Client: Which surface of the target does this antibody cover?

Consultant: The target is an NYN domain-containing protein from Bacillus sp. UMB0728. The Fv covers an acidic loop and strand, along with the helices flanking them. Every structure and outcome here is computed, and none has been tested experimentally.

Client: These are the sequences.

Target: MGGFRMKKRAAILIDEMNAIKQIHKLGIEGINPWKVFFQTVEKIYINKPTDYRFYGAVISKSLDPERNRKRSRFFNRLSRDGIKVKEGFVVLDHKGALVEKGVDVQLSLDLLELSLKGFDEVIVFSADGDLVPAVHRAQRNGTIVKAILSKNVPAGHLSEAVDEIIRLEDVISHIPSDHKSVRQKKIPNNYKECGVA

Starting Fv: VH: QVQLVQSGAEVKKPGASVKLSCKASGYTFTSYFMNWVRQAPGQGLEWIGRINPKTGFKSYAQKFQGRATLTADESTSTAYMELSSLRSEDTAVYFCARTEKGDYTFFIAYWGQGTLVTVSS VL: DIQMTQSPSSLSASVGDRVTITCRASQSIILRLNWYQQKPGKAPKLLIYAASNLASGVPSRFSGSGSGTDFTLTISSLQPEDFATYYCQQSLTVSRTFGQGTKVEIK

Consultant: Numbering runs sequentially along each chain. HC and LC mark the antibody's heavy and light chains, and unprefixed residues belong to the target. Each design is built on and compared with the incumbent, the best so far.

Client: What does LC I30→L in CDR-L1 do?

Consultant: Predicted affinity decreases sharply. LC I30 lies against I44, Y45 and D170, whereas the leucine design has no reliable pose. Moving the side chain's branch point may disturb the fit in this background, but there are no new contacts to interpret. The starting Fv remains the incumbent.

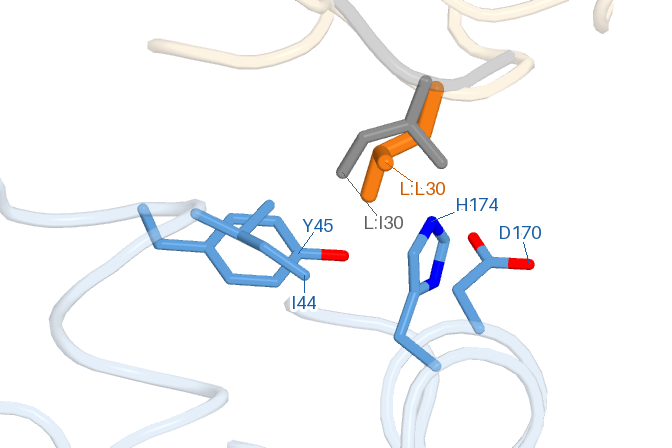
LC I30→L overlaid on the earlier pose near I44, Y45, D170 and H174, with the old side chain gray, the new one orange and target residues blue. Here and below, any dashes link polar atoms that lie close in one sampled model; a bond that most other predictions lack is treated as absent in the text.

Client: And HC F106→K in CDR-H3, together with LC A55→G in CDR-L2?

Consultant: Predicted affinity increases. The phenylalanine rests on D163, E164 and I165. Lysine keeps those contacts, adds V162 and hydrogen-bonds to the backbones of S159 and V162, although HC Y104 loses touch with K151. An amine on a long stem plausibly suits these carbonyls and their acidic surroundings. LC position 55 makes no lasting contact either way, but the substitutions are not tested separately. Both carry forward.

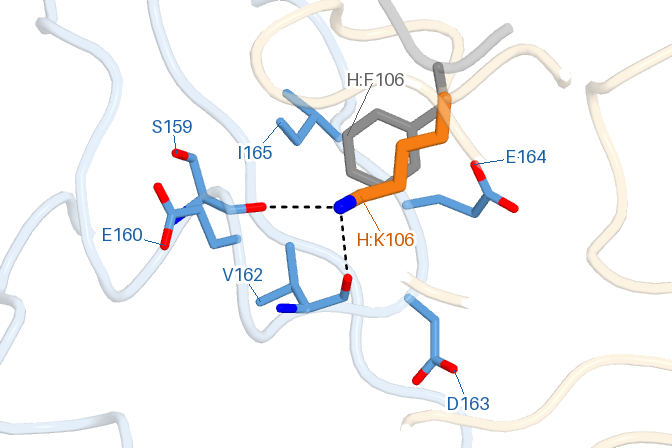
HC F106→K beside S159, E160 and V162 through I165.

Client: How about HC T55→L in CDR-H2?

Consultant: Predicted affinity is much lower. The threonine touches H136, and with leucine the complex cannot be modelled confidently. A larger, purely hydrophobic side chain may fit poorly against this polar helix. Threonine stays.

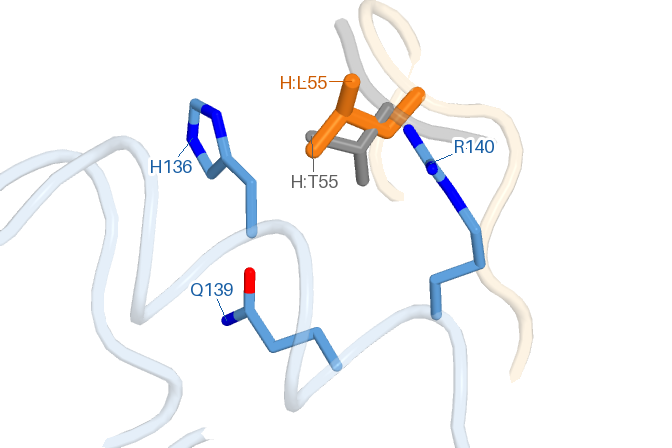
HC T55→L near H136, Q139 and R140.

Client: What happens with HC F33→L in CDR-H1?

Consultant: There is a large decrease in predicted affinity. The phenylalanine sits against D163, while leucine yields no dependable pose. Perhaps the ring's flat shape matters more than hydrophobicity alone. The incumbent stands.

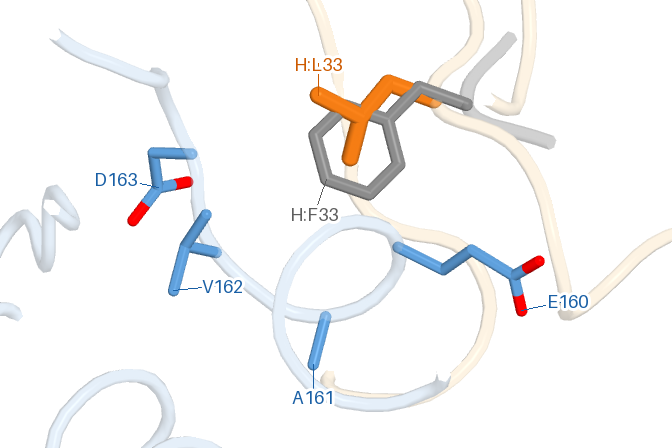
HC F33→L next to E160, A161, V162 and D163.

Client: And LC L92→F in CDR-L3?

Consultant: Predicted affinity is higher. Leucine reaches only Y45, but phenylalanine covers I44 too. Its broader ring probably buries more of this hydrophobic helical patch. This becomes the incumbent.

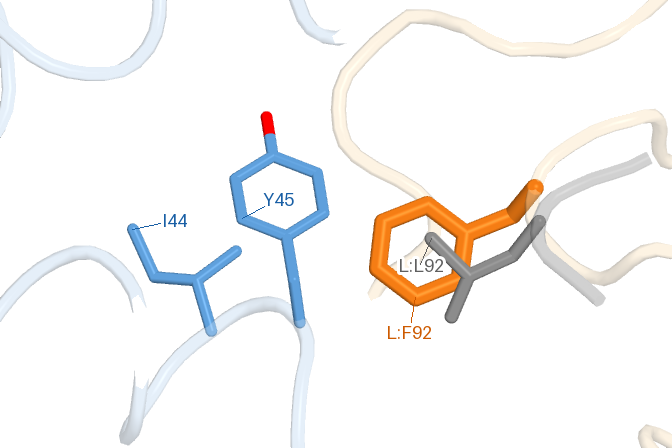
LC L92→F with I44 and Y45.

Client: What about LC R96→K, in the same loop?

Consultant: Predicted affinity decreases steeply. Arginine forms a salt bridge with E164, but lysine holds no consistent contact. HC R50 also loses its bridge to E164, while LC R32 gains one. Charge alone seems insufficient: arginine's longer reach and broad guanidinium group may organize this cluster. Arginine is retained.

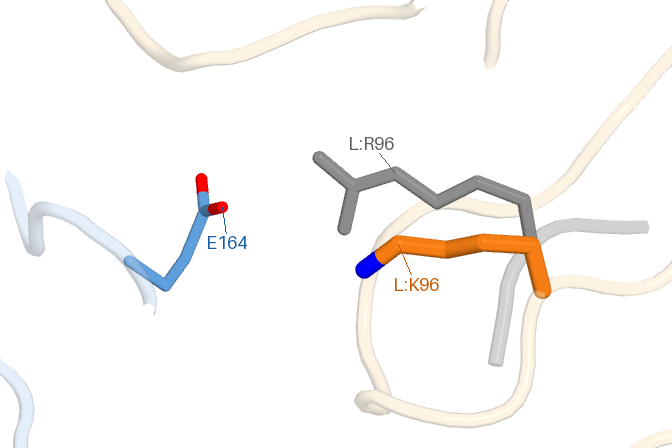
LC R96→K and E164.

Client: How does LC F92→V fare?

Consultant: Its predicted affinity is far lower. Valine gives up I44 and Y45 and only grazes K146, with LC R32 again picking up a salt bridge to E164. Valine, leucine and phenylalanine together suggest that this position needs enough bulk to span the patch. Phenylalanine stays.

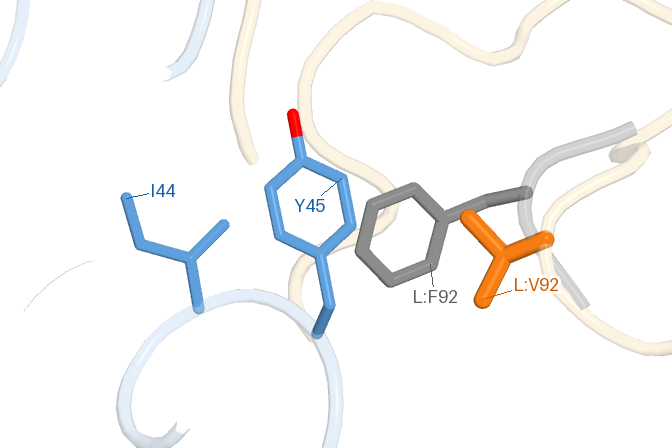
LC F92→V near I44 and Y45.

Client: And HC Y32→H in CDR-H1?

Consultant: Predicted affinity increases. Neither residue has a persistent target contact, though the backbone of HC K54 gains a hydrogen bond to R140. The neighboring loop may settle differently, but the contacts offer no direct explanation. Histidine joins the incumbent.

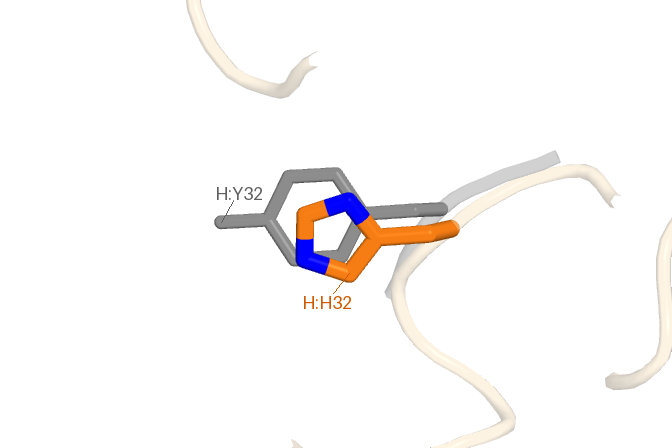
HC Y32→H, with no target residue close enough to draw.

Client: What does LC I30→L do in this background?

Consultant: Predicted affinity is essentially unchanged. Isoleucine now touches Y45 and D170, and leucine adds I44. Meanwhile, HC K54 and HC T55 lose R140, and HC F57 loses I144, so gains and losses may cancel. Given the earlier large decrease, leucine's effect appears to depend on the rest of the antibody. The incumbent keeps isoleucine.

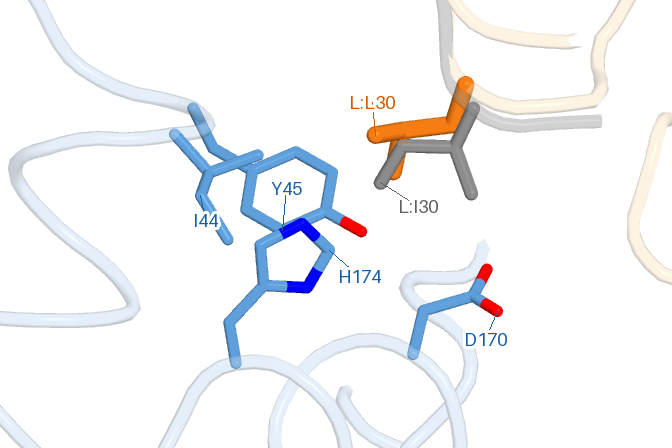
LC I30→L among I44, Y45, D170 and H174.

Client: What about HC F33→W with HC F57→R in CDR-H2?

Consultant: Predicted affinity is substantially lower. Tryptophan still rests on D163. Arginine keeps Q139 and forms a salt bridge with D163, but drops the phenylalanine's contacts with G142 and I144. LC I30 gains I44, while HC K54 and HC T55 lose R140 and HC K106 loses I165. Crowding around D163 could be responsible, though neither substitution can be singled out. Neither is kept.

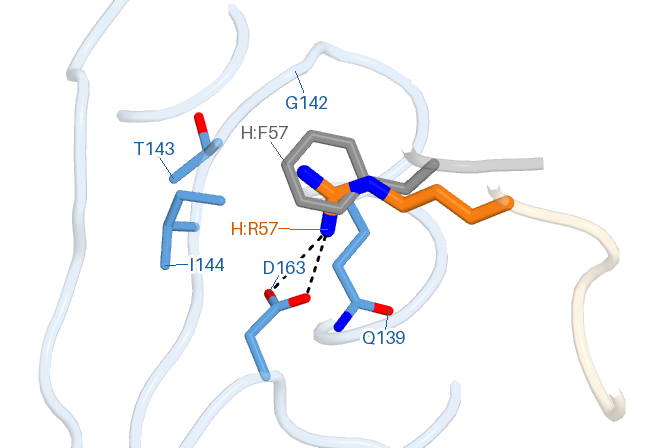
HC F57→R near Q139, G142, T143, I144 and D163.

Client: And LC L31→S in CDR-L1?

Consultant: Predicted affinity stays about level. Neither side chain engages the target steadily, which may be why a small polar residue serves as well as a hydrophobic one. The incumbent is unchanged.

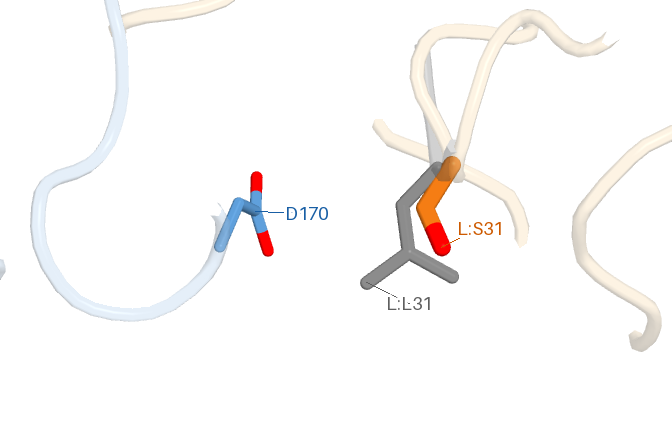
LC L31→S in the vicinity of D170.

Client: How about HC F33→Y?

Consultant: Predicted affinity decreases greatly. Tyrosine keeps the contact with D163 and adds hydrogen bonds to Q139 and D163, so the contacts do not explain the loss. Burying a hydroxyl might cost more than those bonds repay. With the leucine and tryptophan designs, this suggests a close fit to phenylalanine, which stays.

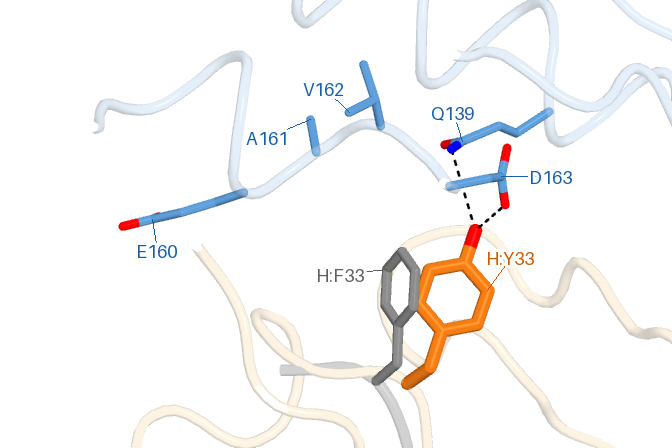
HC F33→Y beside Q139 and E160 through D163.

Client: What does HC R50→K in CDR-H2 do?

Consultant: Predicted affinity is far lower. Arginine forms salt bridges with D163 and E164 and a hydrogen bond to the D163 backbone. The lysine design has no trustworthy pose, possibly because one amine cannot serve so many partners. Arginine remains.

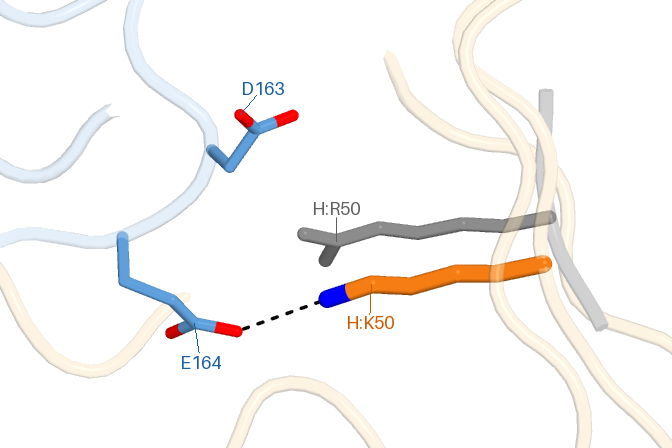
HC R50→K with D163 and E164.

Client: And LC I30→M with LC S91→R in CDR-L3?

Consultant: Predicted affinity decreases markedly. In the incumbent, isoleucine contacts Y45 and D170, and serine just brushes E164. The new design cannot be placed with confidence. Another arginine could crowd the cluster around E164, or flexible methionine could fit poorly, but the pair cannot be disentangled. Both are discarded.

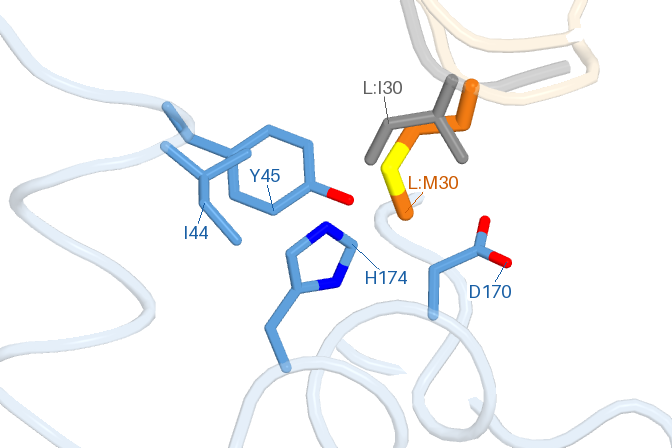
LC I30→M overlaid on the earlier pose near I44, Y45, D170 and H174.

Client: What about HC F57→A?

Consultant: Predicted affinity is higher. Phenylalanine touches Q139, G142, I144 and D163, whereas alanine keeps only Q139. Lost contacts do not explain a gain, but removing the ring may let CDR-H2 settle against the helix: in this design, HC N52 hydrogen-bonds to Q139, and HC T55 touches H136, Q139 and R140. Alanine is kept.

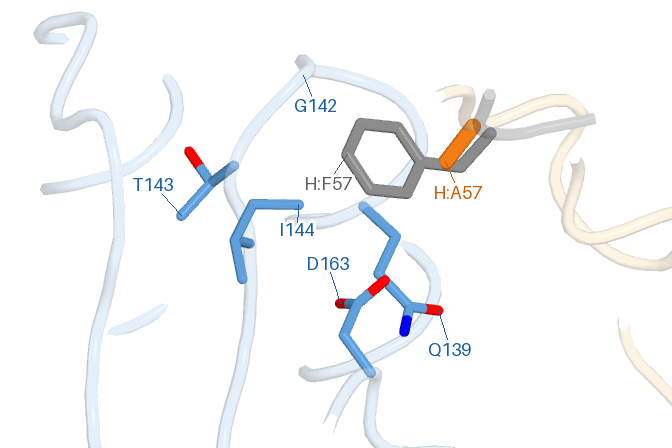
HC F57→A near Q139, G142, T143, I144 and D163.

Client: Which design is best overall?

Consultant: That one, carrying HC Y32→H, HC F57→A, HC F106→K, LC A55→G and LC L92→F. Its modelled interface is confident, and its predicted affinity is far higher than the starting Fv's.

Final Fv: VH: QVQLVQSGAEVKKPGASVKLSCKASGYTFTSHFMNWVRQAPGQGLEWIGRINPKTGAKSYAQKFQGRATLTADESTSTAYMELSSLRSEDTAVYFCARTEKGDYTKFIAYWGQGTLVTVSS VL: DIQMTQSPSSLSASVGDRVTITCRASQSIILRLNWYQQKPGKAPKLLIYAASNLGSGVPSRFSGSGSGTDFTLTISSLQPEDFATYYCQQSFTVSRTFGQGTKVEIK

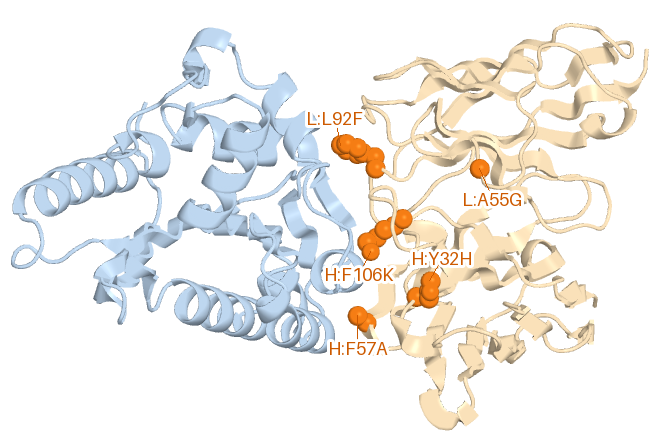
The final complex, with the target pale blue, the binder pale orange and side chains that differ from the start as orange spheres.

Client: So what does this target want from a binder?

Consultant: The predictions favor positive side chains along the acidic stretch. Arginines at HC 50 and LC 96 anchor D163 and E164, supported by LC R32, while HC K101 pairs with E160 and HC K106 reaches the S159 and V162 backbones. They also favor phenylalanine at HC 33 against D163 and at LC 92 over I44 and Y45, with isoleucine the safer choice at LC 30. Beside the helix bearing Q139, small residues do best: threonine at HC 55 and alanine at HC 57.

They argue against swapping either anchoring arginine for lysine, replacing HC F33, shrinking LC F92 or putting leucine at HC 55. Added contacts alone are no guarantee of higher predicted affinity.